# Side-chain mutations in a minibinder for bacterial dihydrofolate reductase

An arginine stands out at this site on bacterial dihydrofolate reductase, with much of the starting binder's interface gathered around it. The binder is an 87-residue helical miniprotein. All structures here are predictions, and the binding outcomes are computed from them rather than measured.

Target sequence: MIILVAAVAKNNVIGKENDLPWYLPEDLKRFKRLTTGKTVLMGRKTYDSIIRRLGKPLPNRKNVVVTRDANFKAPEGVEIYHSLDAALAKYGNEHLFVIGGGEIYRQTIDRADKLEITHVDQQIDGDAFFPEIDEKKWKKTEEEPHEGYTFVTYERN

Starting binder: VSRRRRRRRRRIADVAVELFRLYLYYKKNGDKEKEDKAGQAIHDYMKGIKDDEEYKEAIEEMFKKLREEGISEEDIDEFYDFLLLLL

That arginine is the target's Arg53. The binder's helix 4 runs past it and over the target's Leu54, Leu28 and Tyr23, while helix 2 meets Tyr23 as well. Each variant is built from, and compared with, the working design, meaning the best so far. All mutations are in the binder.

## Q40K

The binder's Gln40, in helix 2, rests against the target's Tyr23. Lysine here is predicted to improve binding, and Q40K enters the working design. Lys40 packs on the same tyrosine. Its longer hydrocarbon stem may suit the ring, but the contacts alone do not explain the gain.

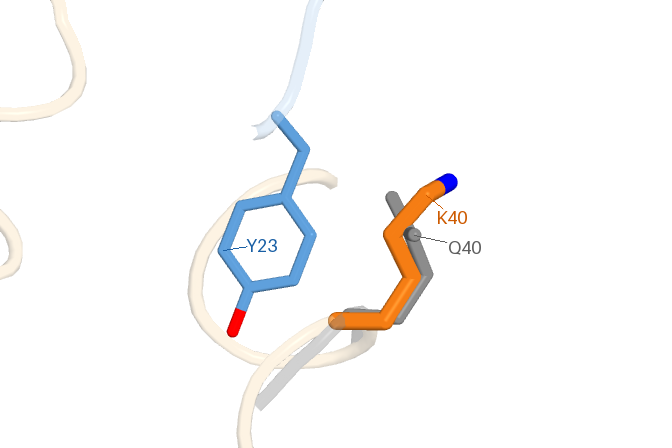
Q40K beside the target's Tyr23, with the old side chain gray, the new one orange and target residues blue. Throughout, dashed lines are the polar contacts of just the one model drawn; the discussion ignores those that don't recur across predictions.

## H43F, K47R and I59R

In helix 2, His43 packs on the target's Tyr23 and Lys47 hydrogen-bonds to the backbone of its Leu20. Ile59, in helix 3, has no steady target contact. The modelled interaction gets stronger, and all three mutations are carried forward.

Phe43 covers the target's Trp22 as well as Tyr23. Arg47 forms a salt bridge with the target's Asp19 and lies on Pro21, while Arg59 reaches its Leu54 and the Arg52 backbone. The binder's Lys50 turns from the target's Arg53 to Asp19, and its Asp52 pairs with the target's Arg52. Added aromatic packing and better-matched charges plausibly help, though no single mutation can be credited.

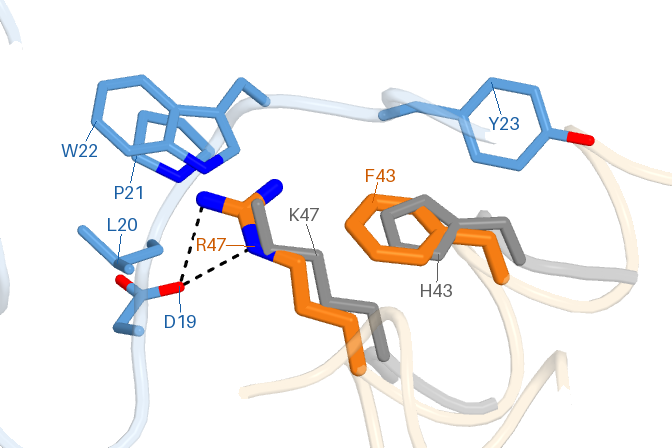
K47R and H43F along the target's loop from Asp19 to Tyr23.

## Y55S

Tyr55, in helix 3, packs on the target's Arg53 and hydrogen-bonds to its backbone. With serine, the modelled interface deteriorates sharply. Ser55 makes no steady target contact, so its hydroxyl seems no substitute for a ring long enough to reach the arginine.

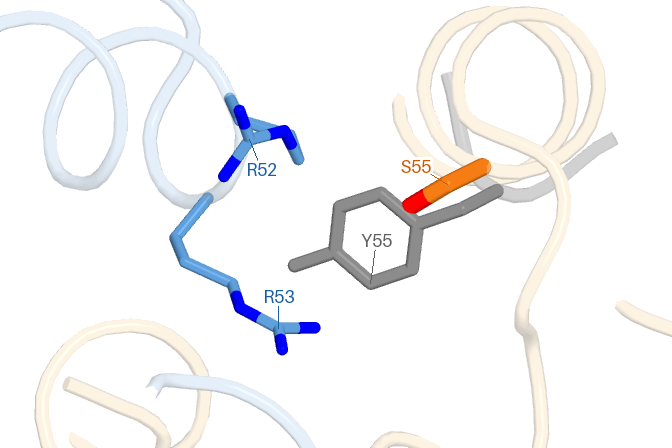
Y55S near the target's Arg52 and Arg53.

## K40R, F43Y, D81V and L84I

Lys40 contacts the target's Tyr23, and Phe43 both Trp22 and Tyr23. In helix 4, Asp81 packs on the target's Leu28 and salt-bridges its Lys32, while Leu84 touches Leu28, Leu54 and Leu58. Together the mutations are predicted to impair binding severely.

Arg40 stays on Tyr23, and Tyr43 adds hydrogen bonds to the backbone of the target's Leu20 and Trp22. However, Val81 cannot form the salt bridge and Ile84 loses Leu28. These losses may outweigh the additions.

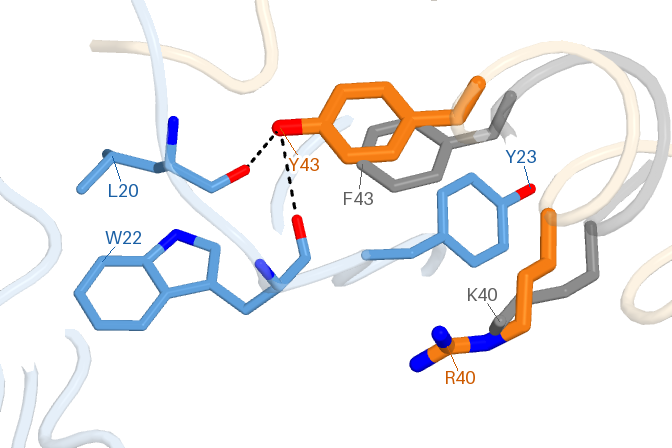
F43Y and K40R with the target's Leu20, Trp22 and Tyr23.

## R47H, Y55D, R59D and Y80L

Arg47 pairs with the target's Asp19, Tyr55 holds Arg53, Arg59 contacts Arg52 and Leu54, and Tyr80 lies on Leu54 and Lys56. The modelled interaction gets much weaker. The binder has no reliable placement, so new contacts cannot be described. Shortening all these side chains probably removes too much support at once.

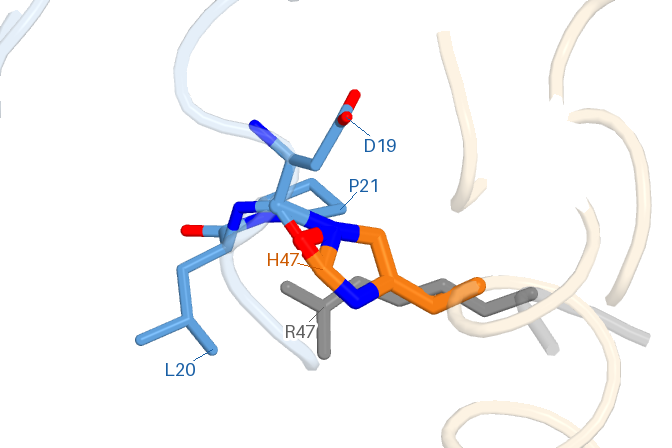
R47H with the target's Asp19, Leu20 and Pro21.

## L85M

Leu85, in helix 4, sits against the target's Tyr23 and Leu28. Methionine is predicted to impair binding. Met85 keeps both partners and adds the target's Pro25, while the binder's Lys40 loses a backbone hydrogen bond to Tyr23. The contacts give no clear cause, although a branched leucine may fit better than a flexible chain.

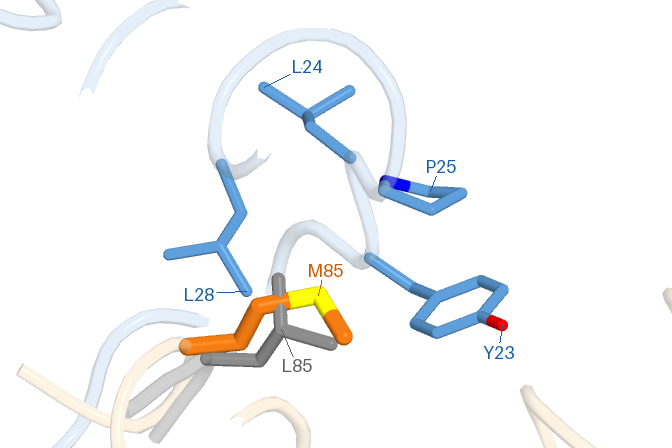
L85M among the target's Tyr23, Leu24, Pro25 and Leu28.

## K40Q, F43M, D52E and L84Q

Lys40 and Phe43 share the target's Tyr23, with Phe43 also on Trp22. Asp52 pairs with the target's Arg52, and Leu84 rests on its leucine patch. A large deterioration of the modelled interface follows.

Glu52 preserves the salt bridge, but Gln40 only grazes the target and Met43 gives up Trp22. Gln84 places a polar amide against Leu28 and Leu54, a likely cost. Undoing the favorable Q40K may contribute too.

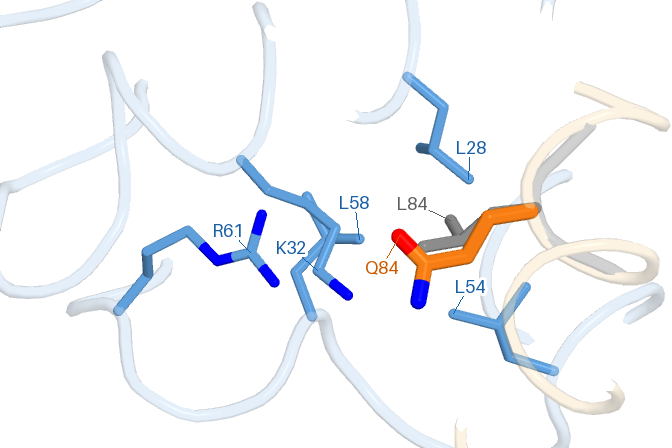
L84Q with the target's Leu28, Lys32, Leu54, Leu58 and Arg61.

## E35Q, Y55F and K65Q

Glu35 and Lys65 have no steady target partners, whereas Tyr55 meets the target's Arg53 through packing and a hydrogen bond. Predicted binding is essentially unchanged, and the working design stays as it is.

Neither glutamine engages the target. Phe55 packs on Arg53 without the hydrogen bond, and the binder's Arg59 picks up one to that backbone. Set beside Y55S, this suggests that the ring matters more than the hydroxyl.

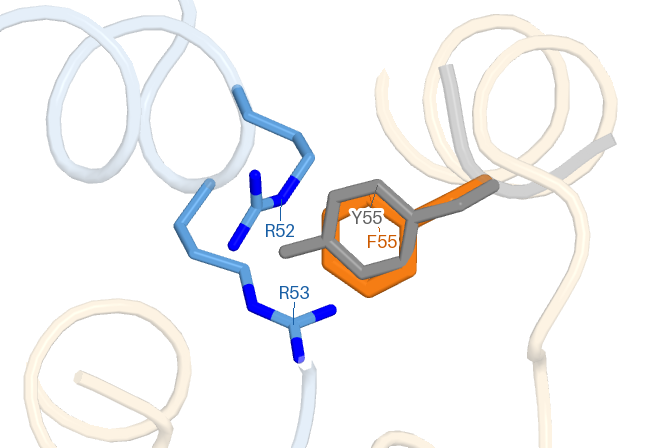
Y55F beside the target's Arg52 and Arg53.

## L84V

Leu84 spans the target's Leu28, Leu54 and Leu58. Valine leaves the modelled interaction about as strong as before and is not adopted. Val84 loses Leu58 but keeps the other leucines, which suggests that nonpolar contact with Leu28 and Leu54 is enough here.

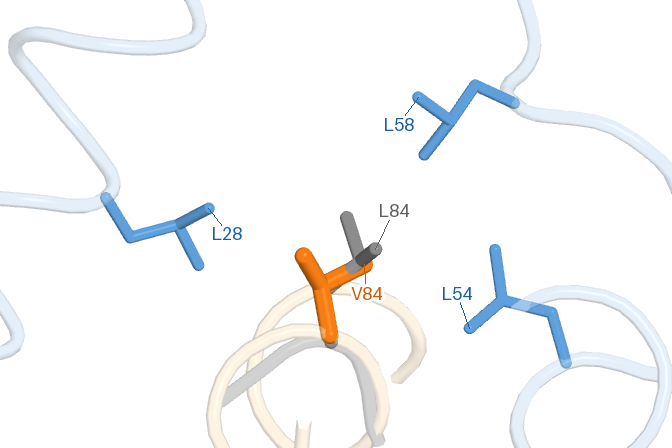
L84V facing the target's Leu28, Leu54 and Leu58.

## L86W

Leu86, at the end of helix 4, packs on the target's Arg53. The modelled interaction gets weaker with tryptophan. Trp86 still packs there and adds a backbone hydrogen bond, but the binder's Lys50 loses its salt bridge to the target's Asp19. The bulky indole may disturb its neighbors.

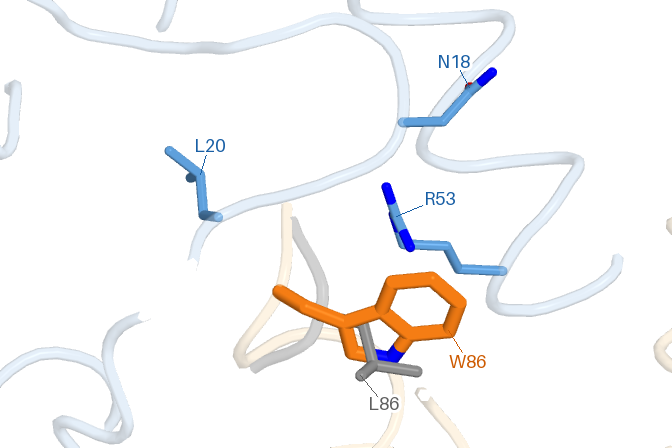
L86W with the target's Asn18, Leu20 and Arg53.

## K40M, F43Y and K50R

Lys40 contacts the target's Tyr23, Phe43 lies on Trp22 and Tyr23, and Lys50, in a binder loop, pairs with Asp19. This combination is predicted to impair binding greatly.

Met40 still packs, Arg50 keeps the salt bridge, and Tyr43 again hydrogen-bonds to the target's backbone, though the binder's Arg47 leaves Pro21. So little is lost that the contacts hardly account for the drop. Both variants containing F43Y fare badly, but neither isolates it.

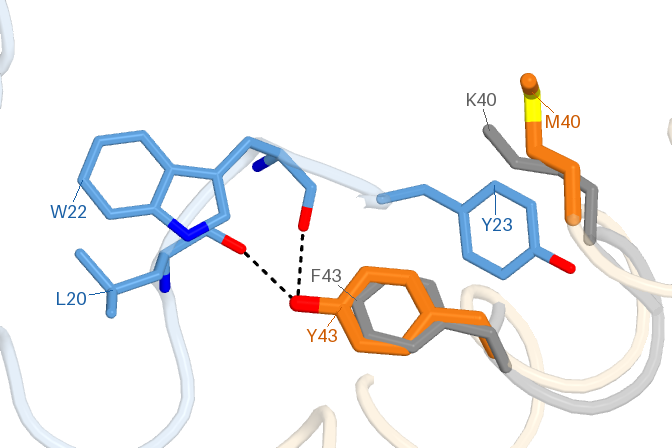
F43Y and K40M near the target's Leu20, Trp22 and Tyr23.

## K32P, Y80K, F82Y and L83H

The binder's Lys32 lies near the like-charged Lys29 of the target. Tyr80 packs on the target's Leu54 and Lys56, Phe82 brushes Tyr23, and Leu83 touches Arg53 and Leu54. The modelled interface deteriorates drastically, with no dependable binding position. Proline could disrupt helix 2, and Lys80 and His83 would bring polar groups to a partly nonpolar, positively charged surface.

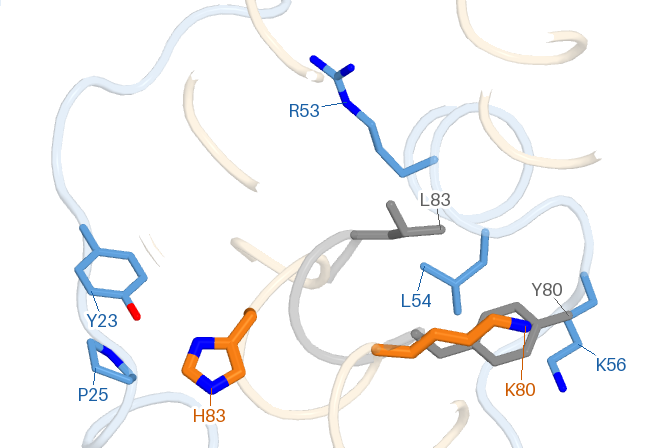
L83H and Y80K, laid onto the earlier design's pose, with the target's Tyr23, Arg53, Leu54 and Lys56.

## L84P, L85K and L87Y

Leu84 covers the target's leucine patch and Leu85 its Tyr23 and Leu28. The terminal Leu87 packs on its Ser49, Ile50 and Arg53. Here the modelled interaction becomes far weaker.

The binder shifts, putting Pro84 on the target's Arg53 and Lys85 by Asp19. Tyr87 reaches Ala7, Leu20 and Phe31 and hydrogen-bonds to Asp27. A helix-breaking proline and a charge in place of leucine probably undo the original fit.

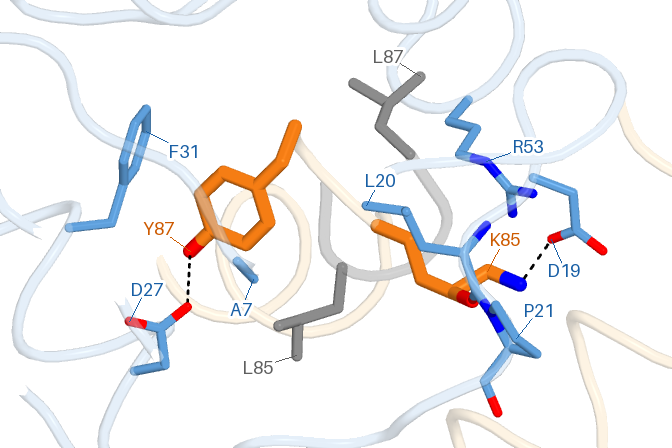
L87Y and L85K, with the old binder laid onto the new pose, near the target's Ala7, Asp19, Asp27 and Phe31.

## D81E

Asp81 packs on the target's Leu28 and Lys32 and forms a salt bridge with the lysine. Glutamate is predicted to impair binding substantially. Glu81 still touches Lys32, but both the bridge and the Leu28 contact disappear. The charge is the same, so the extra methylene apparently misplaces the carboxylate.

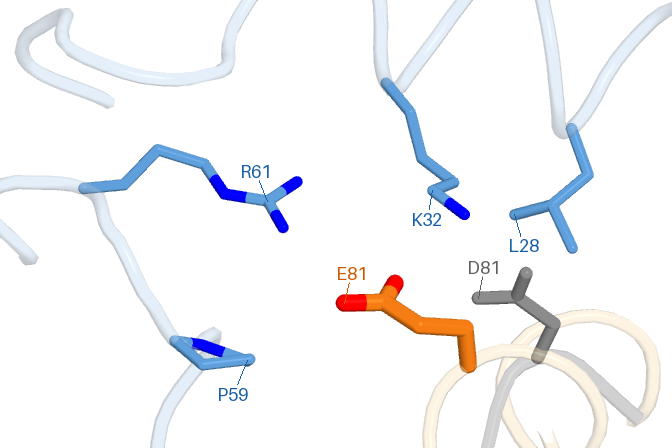
D81E with the target's Leu28, Lys32, Pro59 and Arg61.

## D81S, L83F and L87K

Asp81 pairs with the target's Lys32, Leu83 lies on Arg53 and Leu54, and Leu87 contacts Ser49, Ile50 and Arg53. The result is a far poorer modelled interface. Ser81 and Phe83 only skim the target, and Lys87 finds no steady partner. Losing the salt bridge and nonpolar packing together probably loosens helix 4.

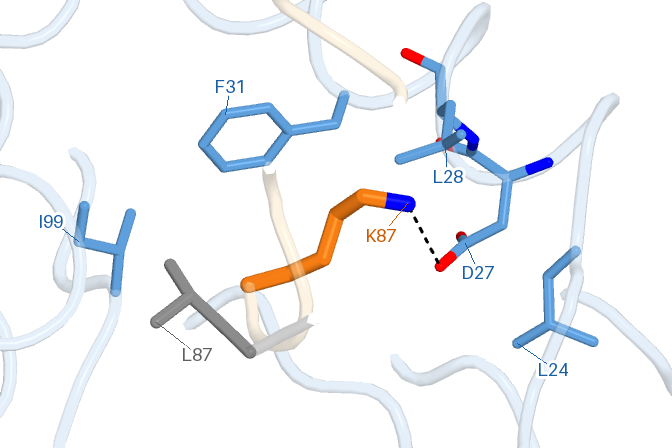
L87K, with the old binder laid onto the new pose, near the target's Leu24, Asp27, Leu28 and Phe31.

## Y80W, L83W and L87V

Tyr80, Leu83 and Leu87 line the target's stretch from Ser49 to Lys56. With these replacements, the modelled interaction weakens dramatically.

The binder docks differently. Trp80 scarcely meets the target, Trp83 moves to its Leu20, Tyr23, Leu24 and Leu28, and Val87 lands by Asn18, Lys45 and Gly102. The tryptophans may be too large for the original arrangement.

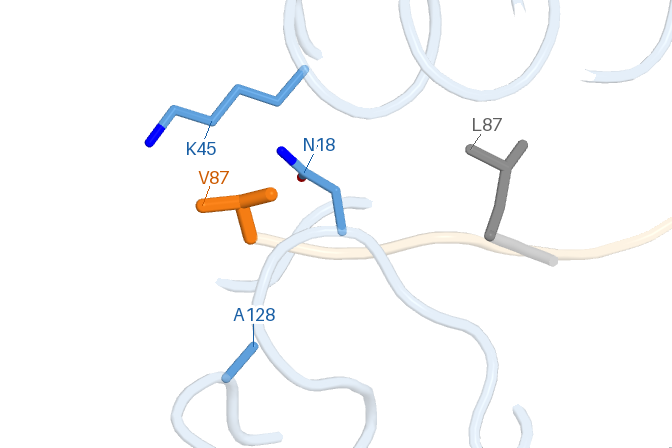
L87V, with the old binder laid onto the new pose, near the target's Asn18, Lys45 and Ala128.

## L85N

Leu85 packs between the target's Tyr23 and Leu28. Asparagine is predicted to impair binding heavily. Asn85 loses both and only brushes the target's Leu20, while the binder's Leu87 leaves Arg53. Given the milder penalty for methionine, this position appears to need nonpolar character first and leucine's shape second.

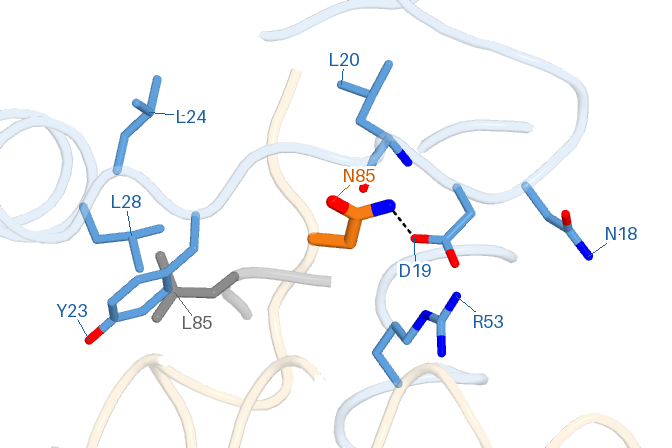
L85N with target residues including Leu20, Tyr23, Leu28 and Arg53.

## R3P, E33A, M46L and L84M

Arg3, Glu33 and Met46 have no steady target contact, while Leu84 touches the target's Leu28, Leu54 and Leu58. The modelled interface improves, and all four mutations are kept.

Pro3 and Ala33 make no lasting contact, and Leu46 only grazes the target's Arg53. Met84 retains Leu28 and Leu54 and trades Leu58 for Phe31. Methionine's reach toward that ring is a plausible explanation, but the other mutations could contribute.

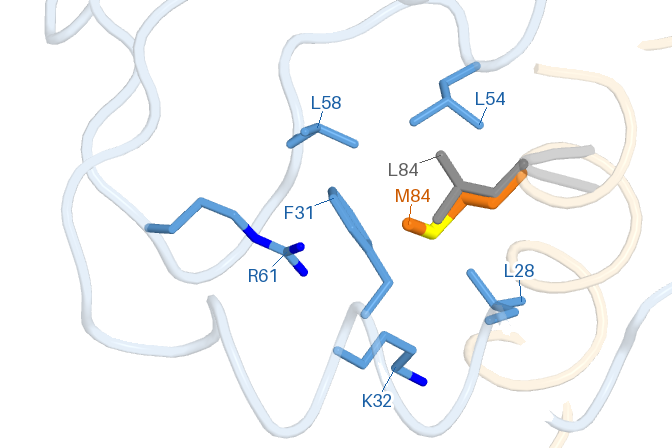
L84M among the target's Leu28, Phe31, Leu54 and Leu58.

## The final design

The best design overall carries R3P, E33A, Q40K, H43F, M46L, K47R, I59R and L84M. It is predicted to bind far better than the starting design, with a confidently modelled interface.

Final binder: VSPRRRRRRRRIADVAVELFRLYLYYKKNGDKAKEDKAGKAIFDYLRGIKDDEEYKEAREEMFKKLREEGISEEDIDEFYDFLMLLL

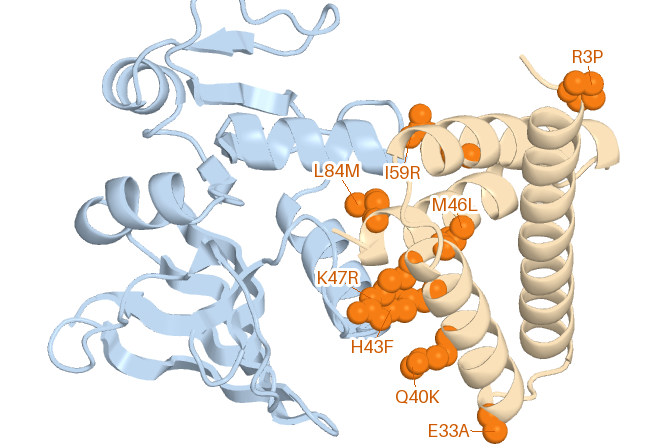
The final complex, with the target pale blue, the binder pale orange and side chains that differ from the start as orange spheres.

## What this target wants from a binder

The predictions favor a nonpolar end to helix 4 against the target's Tyr23, Leu28, Phe31, Ile50, Arg53 and Leu54. On the binder, that means leucine at 85 and 86, and probably at 83 and 87, which change only alongside other mutations. Position 84 accepts leucine or valine and holds methionine in the best design.

Around this core, the models favor an aromatic ring at binder position 55 against the target's Arg53, and aspartate specifically at 81 for its Lys32. Lys40 and Phe43 suit the target's Tyr23 region. The best design also pairs the binder's Arg47 and Lys50 with the target's Asp19, and its Asp52 and Arg59 with the target's Arg52, though these are not tested singly.

The predictions argue against shrinking position 55, lengthening the acid at 81, putting tryptophan at 86, and adding polar residues or proline to the nonpolar face of helix 4. Extra contacts alone, as with Met85 or Tyr43, do not ensure stronger predicted binding.